# Mutations in a nanobody designed against a YtkA-like domain

The starting design was a 113-residue nanobody (VHH) modelled against a YtkA-like domain-containing protein from unclassified Gammaproteobacteria. All structures and binding outcomes here were computed, and none was measured. Numbering is sequential along each chain, and mutations always refer to the binder.

Target sequence: MLKKFVVLFFISSTCASAQSIAPNLETISQHGYIIKIFSELSPITINNIHNWIINIEDSNYNPISDLTINVYGGMPVHSHGLPTNPKVTSQILPGVYKLEGIKFHMAGEWEIVMEIKKDNSTDIAKIIFDIK

Starting design: EVQLVESGGGVVQPGGSLRLSCVASRITFSLSDMAWYRQTPGNQRDWLATIDSDGDTFYADSVKGRFTVSRDNAKNTVYLQMNSLRPEDTALYYCRDNSRAYWGQGTLVTVSS

Modelled complex:
């Protein structure tokens, strides 16, 4: 009986090298949307204007397109808002939005509120985090 | 860091009721939007309910009218009251601080006769 040589080519599952990068911040909206923030600054430092990439998916991880997103912020301990007026300027890909012109001028705990609108529906997401 | 500990899971008959609790270990609990999720083996975690920092509540259609989320900020606790339980409600139930992106460890609910 001839034995067959089976050459097992182990494809290393280091396909993880092509996996998604961990977000700098994340939250879930009141209606259950999954929101991930990727910051141009990592770590996020004070007094540096920069941009964020906002990824928004439904609870089944499907991207949500054509949203109007308004971003507000402040420090809960201080009665101060953001020092800038950041705007979502484009949808780069389905469910992927560019926020331009964000800046944090003080160290401490910050709250970011996203008002997410589609058609006649409004959803709210909140992110709470520390800036050093 | 937020630490979240769920409790109150157990075995209950169809049509029964169960109350879950989630205790948070942070003094700023009152600022967070808190939520409940559940997971069956081999599936993604399903969102069930959210209670915001103002006490406003939001529910998935699958549980609306049967489940009630509430919070007691003095005790750093969020609750899920589950009524009219069905066998398909059998799952591992998780609490989440959605504002800070922290998960609890989960508590098991089994609905069977």
């Amino acid at each position: 009986m001839l034995k067959k040589f089976v050459v097992l080519f182990f494809i290393s599952s280091t396909c993880a090298s092509a996996q998604s990068i961990a977000p700098n911040l994340e939250t879930i909206s009141q209606h259950g949307y999954i929101i991930k923030i990727f910051s141009e600054l990592s770590p996020i430092t004070i007094n540096n204007i920069h941009n964020w990439i906002i990824n928004i998916e439904d609870s089944n991880y499907n991207p949500i397109s054509d949203l109007t997103i308004n971003v507000y912020g402040g420090m809960p301990v201080h009665s101060h808002g953001l020092p800038t007026n950041p705007k979502v300027t484009s949808q780069i890909l389905p469910g992927v939005y560019k926020l331009e012109g964000i800046k944090f001028h003080m160290a401490g705990e910050w709250e970011i509120v996203m008002e997410i609108k589609k058609d006649n529906s409004t959803d709210i997401a909140k992110i709470i985090f520390d800036i050093k | 860091e937020v630490q979240l500990v769920e409790s109150g899971g157990g075995v209950v008959q169809p049509g029964g009721s169960l109350r879950l609790s989630c205790v948070a270990s942070r003094i700023t609990f009152s600022l967070s939007d808190m939520a409940w999720y559940r997971q069956t083996p081999g599936n993604q975690r399903d969102w069930l309910a959210t209670i915001d920092s103002d006490g406003d509540t939001f529910y998935a259609d699958s549980v609306k009218g049967r489940f009630t989320v509430s919070r007691d900020n003095a005790k750093n606790t969020v609750y899920l009251q589950m009524n009219s339980l069905r066998p398909e409600d059998t799952a591992l139930y998780y609490c989440r601080d959605n504002s800070r992106a922290y998960w609890g460890q989960g508590t098991l609910v089994t609905v069977s006769s």

CDR3 lay against the target's strands. Arg96 and Asn98 packed on target Ile28, Ser99 paired backbone to backbone with target Ile128, Arg100 formed a salt bridge with target Glu109, and Ala101 rested on target Glu26. In CDR1, Leu31 touched target Pro76 and Asp33 formed a salt bridge with target Lys126. Asp52 and Phe58 of CDR2, with framework Trp47, met the target loop spanning Gln30 to Gly32. Ser53 hydrogen-bonded to target Lys126, and framework Gln44 lay against target Tyr61.

Each candidate was made from, and compared with, the best design so far.

## 1. Phe58His and Asn98Lys

Phe58 in CDR2 had packed on target Gln30 and His31, while Asn98 in CDR3 touched target Ile28 and made a backbone hydrogen bond to target Thr27. The pair was predicted to be deleterious and was dropped. No reliable pose emerged. A more polar ring or a long cation beside isoleucine could each be unfavorable, but their effects were not separated.

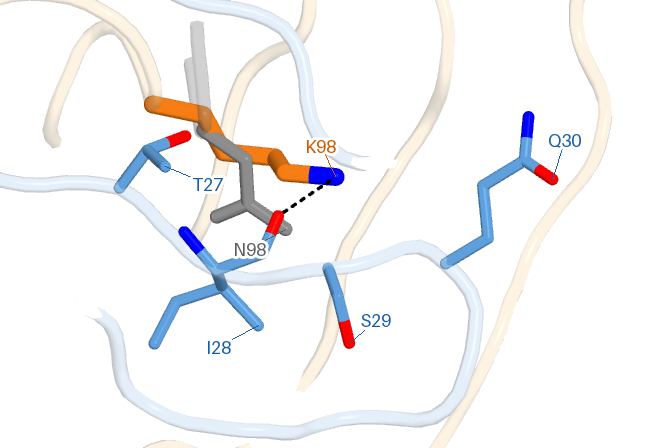
Asn98Lys near target Thr27, Ile28, Ser29 and Gln30, with the old side chain gray, the new one orange and target residues blue. The close-ups each come from a single predicted structure, whose polar contacts are dashed; the text goes by what most predictions agree on, which may be fewer bonds.

## 2. Asn98Trp

Tryptophan replaced the small amide lying along target Thr27 and Ile28. The modelled interaction became much weaker, and Asn98 stayed. The binder could not be placed with confidence, possibly because an indole is a poor fit where CDR3 runs so close to the target.

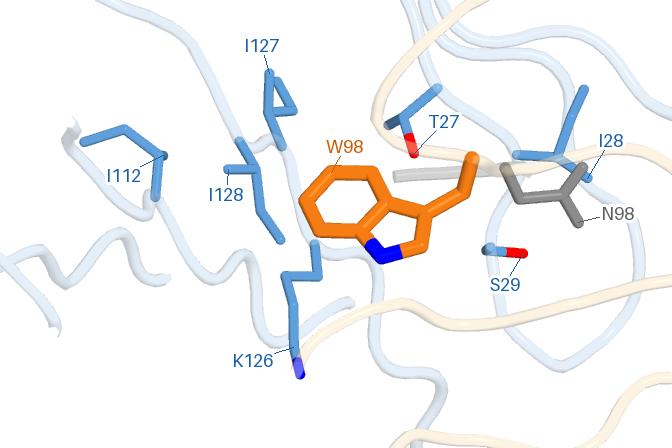
Asn98Trp laid onto the earlier pose, near target Thr27, Ile28, Lys126 and Ile128.

## 3. Asn98Asp and Ser99Ile

Asn98 had contacted target Thr27 and Ile28, and Ser99 had packed on target Lys126 and Ile128, sharing a backbone hydrogen bond with the latter. The mutations were expected to reduce affinity sharply and were discarded. The pose was uncertain. Added charge or branched bulk might disturb this close backbone pairing.

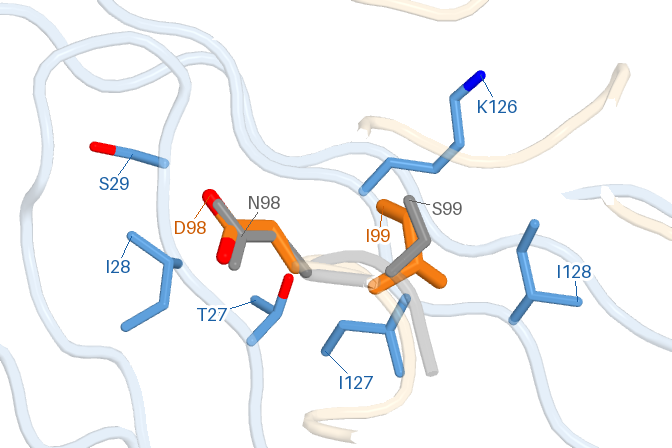
Asn98Asp and Ser99Ile laid onto the earlier pose, near target Thr27, Ile28, Lys126 and Ile128.

## 4. Leu31Ile

Leu31 in CDR1 had packed on target Pro76 and made a backbone hydrogen bond to target Lys126. The exchange was predicted to be neutral, so leucine remained. Isoleucine preserved both interactions and also reached target Ile128, suggesting that either isomer suits this nonpolar patch.

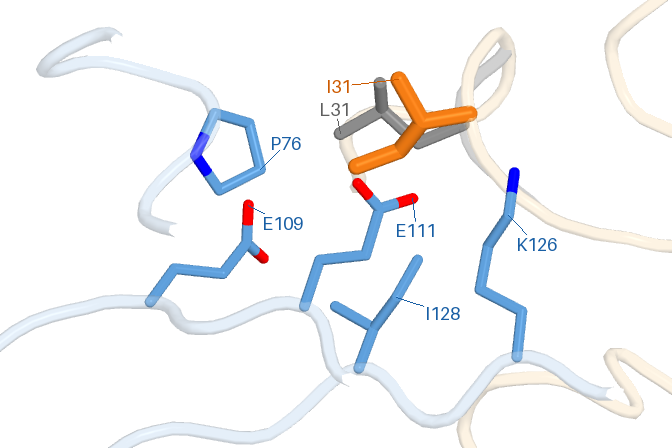
Leu31Ile near target Pro76, Lys126 and Ile128.

## 5. Leu31Phe and Arg100Trp

Aromatics replaced Leu31, which sat on target Pro76, and Arg100, which paired with target Glu109 and packed on target Ile128. This candidate was predicted to destabilize the complex greatly and was set aside. It had no dependable pose. Tryptophan cannot form the salt bridge, although crowding by phenylalanine may also have mattered.

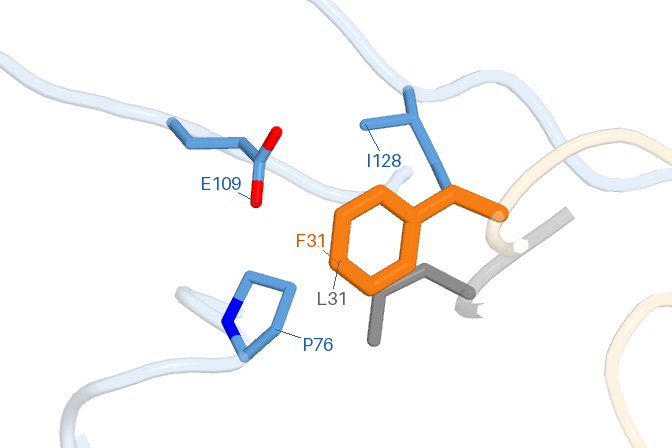
Leu31Phe near target Pro76, Glu109 and Ile128.

## 6. Ser32Tyr

Ser32 in CDR1 had only grazed target Ile128. With tyrosine there, the modelled interaction weakened markedly, and serine was retained. The binder's placement became unclear, hinting that a lightly contacting residue need not have spare room around it.

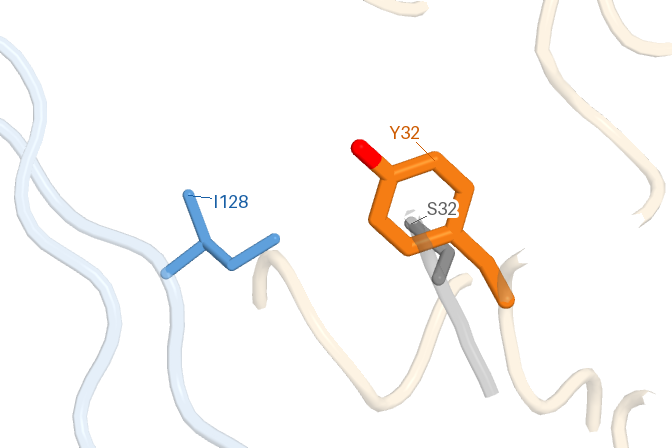
Ser32Tyr beside target Ile128.

## 7. Ser32Phe

The same serine at the edge of target Ile128 became phenylalanine. A large loss of affinity was expected, and the mutation was rejected. Again no pose was well defined. Since both aromatics behaved alike, ring bulk was a likelier cause than the tyrosine hydroxyl.

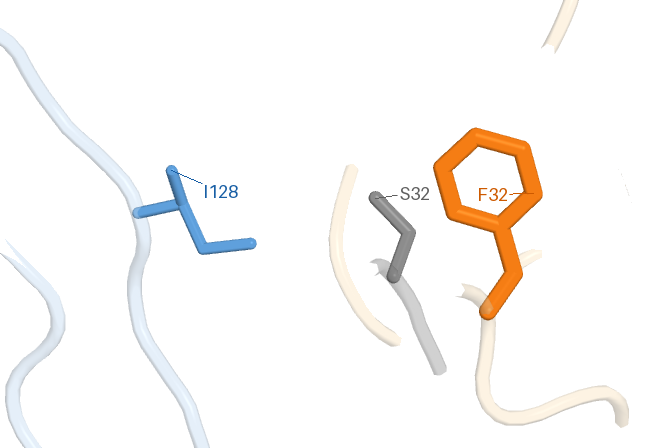
Ser32Phe beside target Ile128.

## 8. Gly55Asp

Gly55 in CDR2 had no consistent contact with the target. Aspartate was predicted to be beneficial, and this candidate became the best design so far. Asp55 also stayed clear of the target, so contacts did not explain the gain. An effect on loop conformation was one possibility.

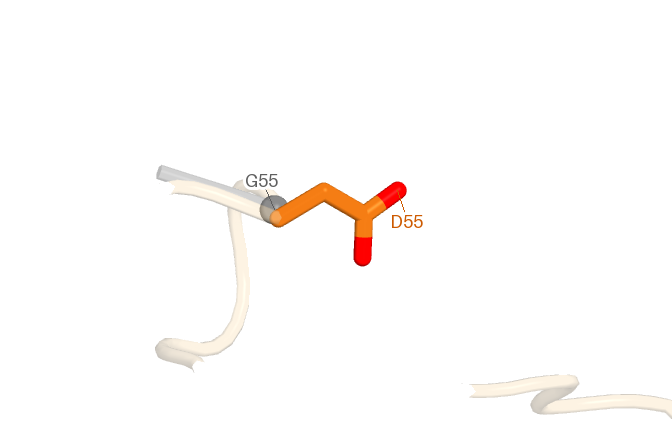
Gly55Asp, with no target residue close enough to draw.

## 9. Phe58Asn

In the design carrying Asp55, Phe58 packed on target Gln30. Asparagine was expected to reduce affinity and was not adopted. It made no persistent target contact, probably because a short amide cannot cover the surface that the ring reached.

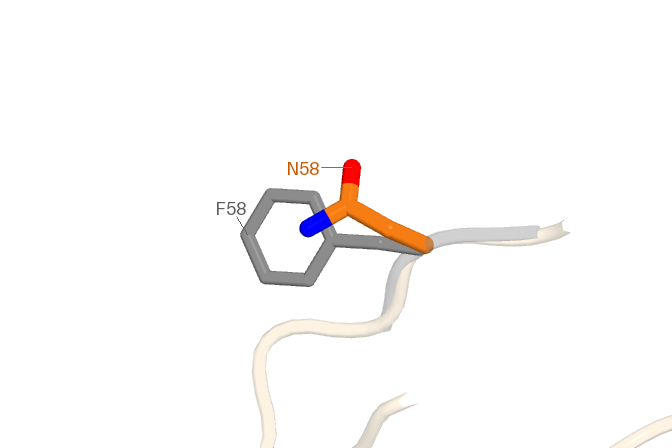
Phe58Asn, with the old binder laid onto the new pose and no target residue close enough to draw.

## 10. Arg96Leu

Arg96 in CDR3 now formed a salt bridge with target Glu26. Leucine was predicted to be strongly deleterious, so arginine stayed. No convincing pose was found. Losing a long, positively charged side chain next to the glutamate was a plausible cause.

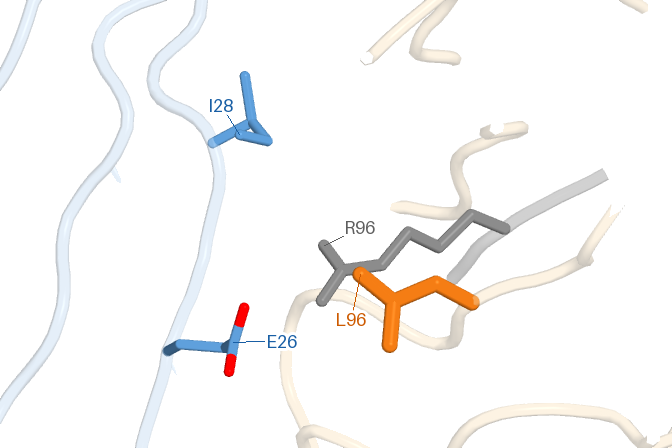
Arg96Leu near target Glu26 and Ile28.

## 11. Asp56Leu

Asp56 in CDR2 had made no regular contact with the target. The modelled interaction grew stronger, and Leu56 joined Asp55 in the best design so far. Leucine made no lasting contact either, leaving the gain unexplained by the interface. Removing one of two adjacent negative charges might have eased repulsion within the loop.

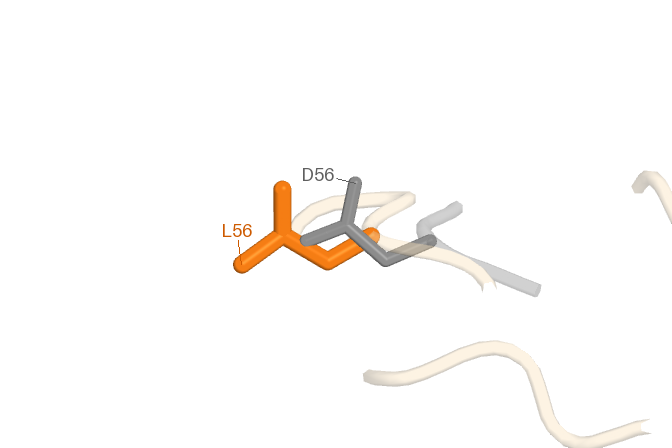
Asp56Leu, with no target residue close enough to draw.

## 12. Asp52Lys and Arg100Lys

Asp52 in CDR2 had hydrogen-bonded to target Gln30, and Arg100 had engaged target Glu109 and Ile128. The two lysines were predicted to destabilize the complex severely, and neither was kept. The pose was unresolved. Charge reversal at position 52 or loss of arginine's broad guanidinium group could have been responsible.

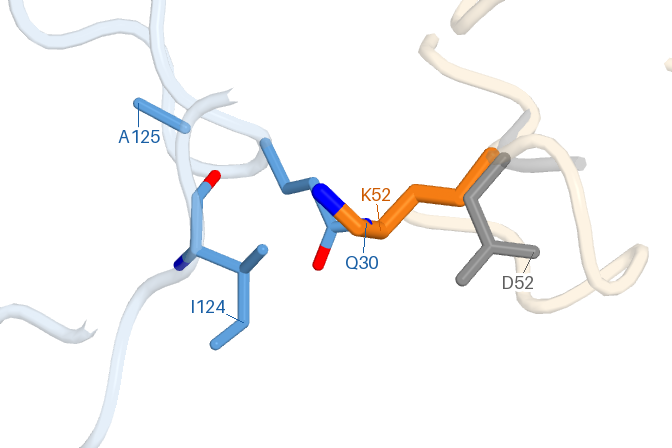
Asp52Lys laid onto the earlier pose, near target Gln30, Ile124 and Ala125.

## 13. Phe58Thr and Arg100Val

Small branched residues replaced Phe58, which covered target Gln30 and His31, and Arg100, the partner of target Glu109. Affinity was expected to fall steeply, and the candidate was abandoned. The model gave no trustworthy placement, perhaps because aromatic packing and a charge pair were removed together.

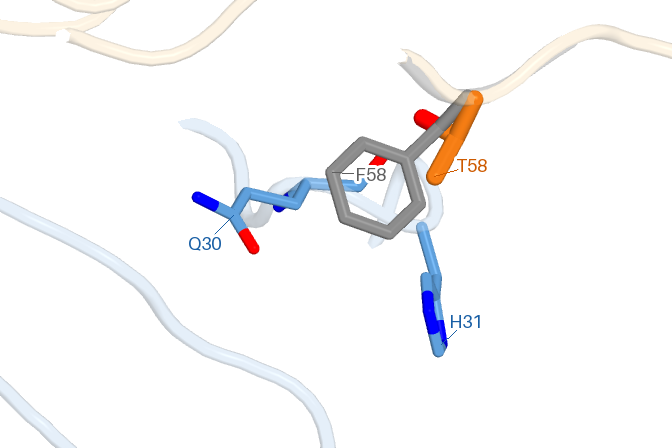
Phe58Thr laid onto the earlier pose, near target Gln30 and His31.

## 14. Leu31Met and Arg96Phe

Leu31 had contacted target Pro76 and Lys126, while Arg96 only brushed target Glu26 and Ile28 in this model. The combination was predicted to be highly deleterious and went no further. No pose was reliable. The result echoed the earlier loss of arginine at position 96, though methionine's share was unknown.

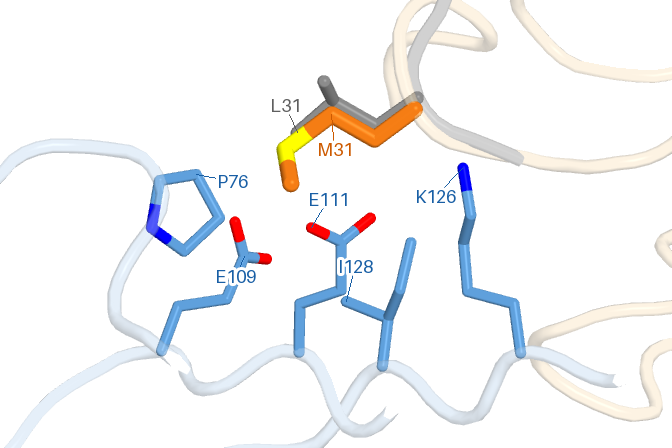
Leu31Met laid onto the earlier pose, near target Pro76, Lys126 and Ile128.

## 15. Phe58Leu and Arg100Pro

Phe58 had rested on target Gln30 and His31, and Arg100 on target Glu109 and Ile128. The modelled interaction became far weaker, so both original residues remained. Leu58 packed only on target Gln30, and Pro100 merely skimmed target Glu26.

The binder also shifted. Tyr37 and the Arg45 backbone met target Ser59, and Trp47 packed on target His31, but Leu31 lost target Pro76 and Lys126, and Gln44 left target Tyr61. These new framework contacts apparently could not make up for the losses, which included the salt bridge.

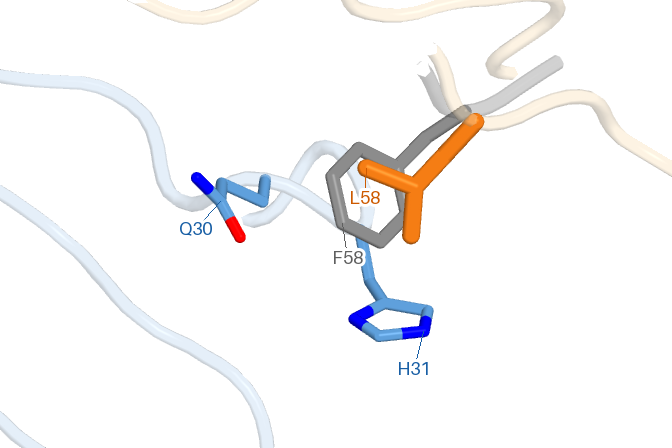
Phe58Leu near target Gln30 and His31.

## 16. Ser53Gln and Phe58Tyr

In CDR2, Ser53 had hydrogen-bonded to target Lys126, and Phe58 had packed on target Gln30 and His31. The pair was expected to reduce affinity and was not carried forward. Gln53 kept the bond to the lysine. Tyr58 packed on and hydrogen-bonded to target Gln30 but lost target His31. That lost packing, or the greater flexibility of glutamine, may have outweighed the new bond.

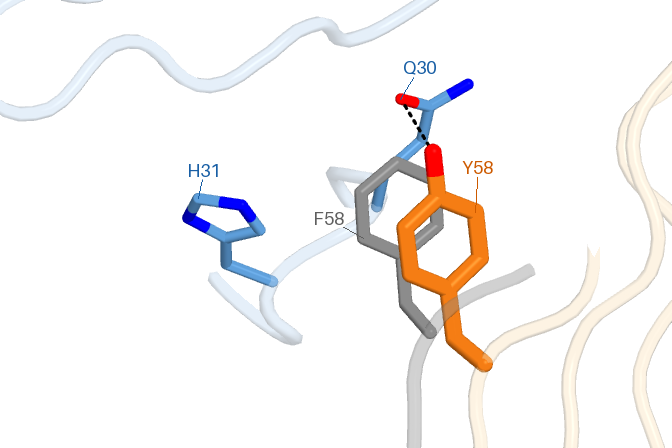
Phe58Tyr near target Gln30 and His31.

## 17. Asp52Asn and Thr57Pro

Asp52 had hydrogen-bonded to target Gln30, whereas Thr57, also in CDR2, had no stable target contact. Together the mutations were predicted to stabilize the complex, and both entered the best design so far. Asn52 packed on target Gln30, and Pro57 stayed off the target. Nearby, Thr50 gained a hydrogen bond to the backbone of target Gln30, and Trp47 packed on target His31 and Gly32. A neutral amide, a stiffer loop or both may have improved the seating of CDR2.

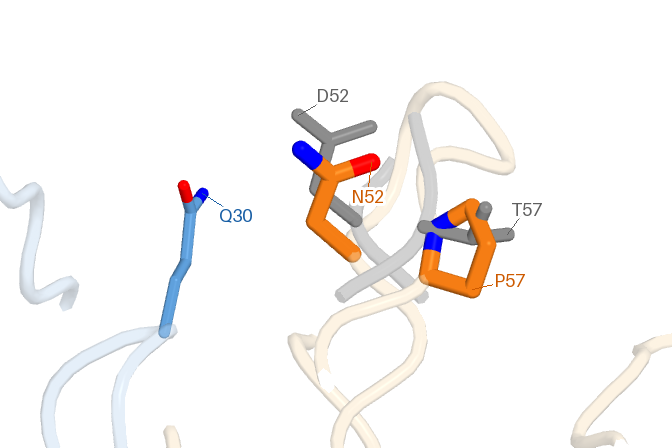
Asp52Asn and Thr57Pro near target Gln30.

## 18. Phe58Asn

With Asn52 and Pro57 present, Phe58 packed on target Gln30 and His31. Asparagine was expected to reduce affinity greatly in this background, and phenylalanine was kept. Asn58 had no sustained target contact. Asp33 also lost a hydrogen bond to target Gln30, and Trp47 lost target His31 and Gly32. The ring thus seemed to support neighboring contacts as well as its own.

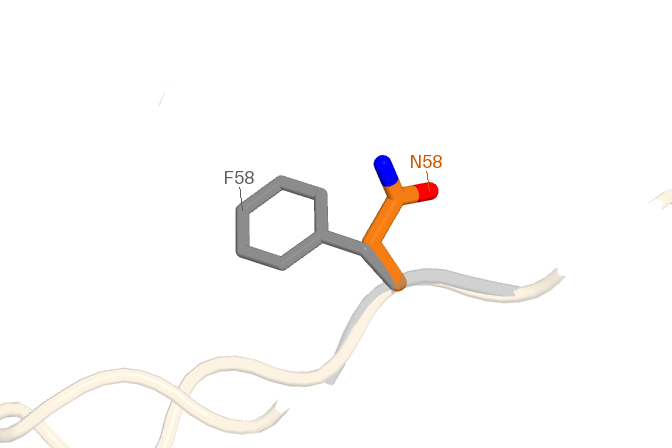
Phe58Asn, with the old binder laid onto the new pose and no target residue close enough to draw.

## The resulting design

Candidate 17 was the best overall, carrying Asp52Asn, Gly55Asp, Asp56Leu and Thr57Pro. Its modelled interaction was much stronger than that of the starting design, although the interface was predicted with only moderate confidence.

Final design: EVQLVESGGGVVQPGGSLRLSCVASRITFSLSDMAWYRQTPGNQRDWLATINSDDLPFYADSVKGRFTVSRDNAKNTVYLQMNSLRPEDTALYYCRDNSRAYWGQGTLVTVSS

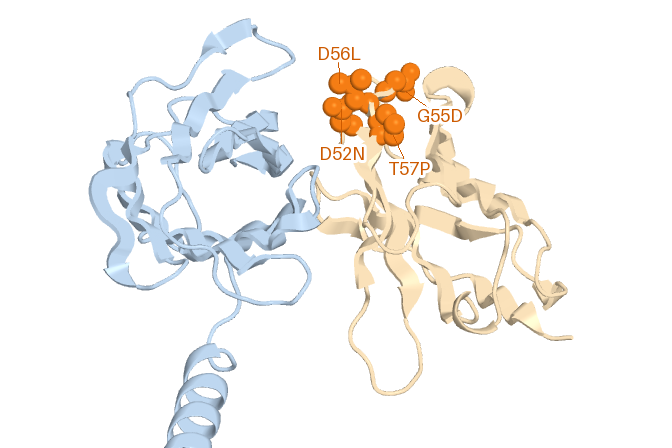
The final complex, with the target pale blue, the binder pale orange and side chains that differ from the start shown as orange spheres.

## What the predictions favor against this target

Along the target's strands, the predictions favored compact CDR3 residues flanked by arginines. Asn98 and Ser99 made backbone hydrogen bonds to target Thr27 and Ile128, while Arg96 and Arg100 paired with target Glu26 and Glu109. Arg96Leu and Asn98Trp were each predicted to be very costly alone. Every candidate that replaced Ser99 or Arg100 also fared poorly, but each carried a second mutation.

At the target loop from Gln30 to Gly32, the models preferred aromatic packing from Phe58 and Trp47, supported by polar Asp33, Thr50 and Asn52. Shortening Phe58 to asparagine was unfavorable in both backgrounds. Near target Pro76, binder position 31 accepted leucine or isoleucine, while binder position 32 favored serine over aromatic bulk. Ser53 retained its bond to target Lys126, and framework Gln44 and Arg45 contacted target Tyr61.

All predicted gains came from CDR2, mostly at positions without direct target contact. The predictions therefore favor tuning that loop while preserving the arginines and Phe58, and avoiding large rings at binder positions 32 and 98.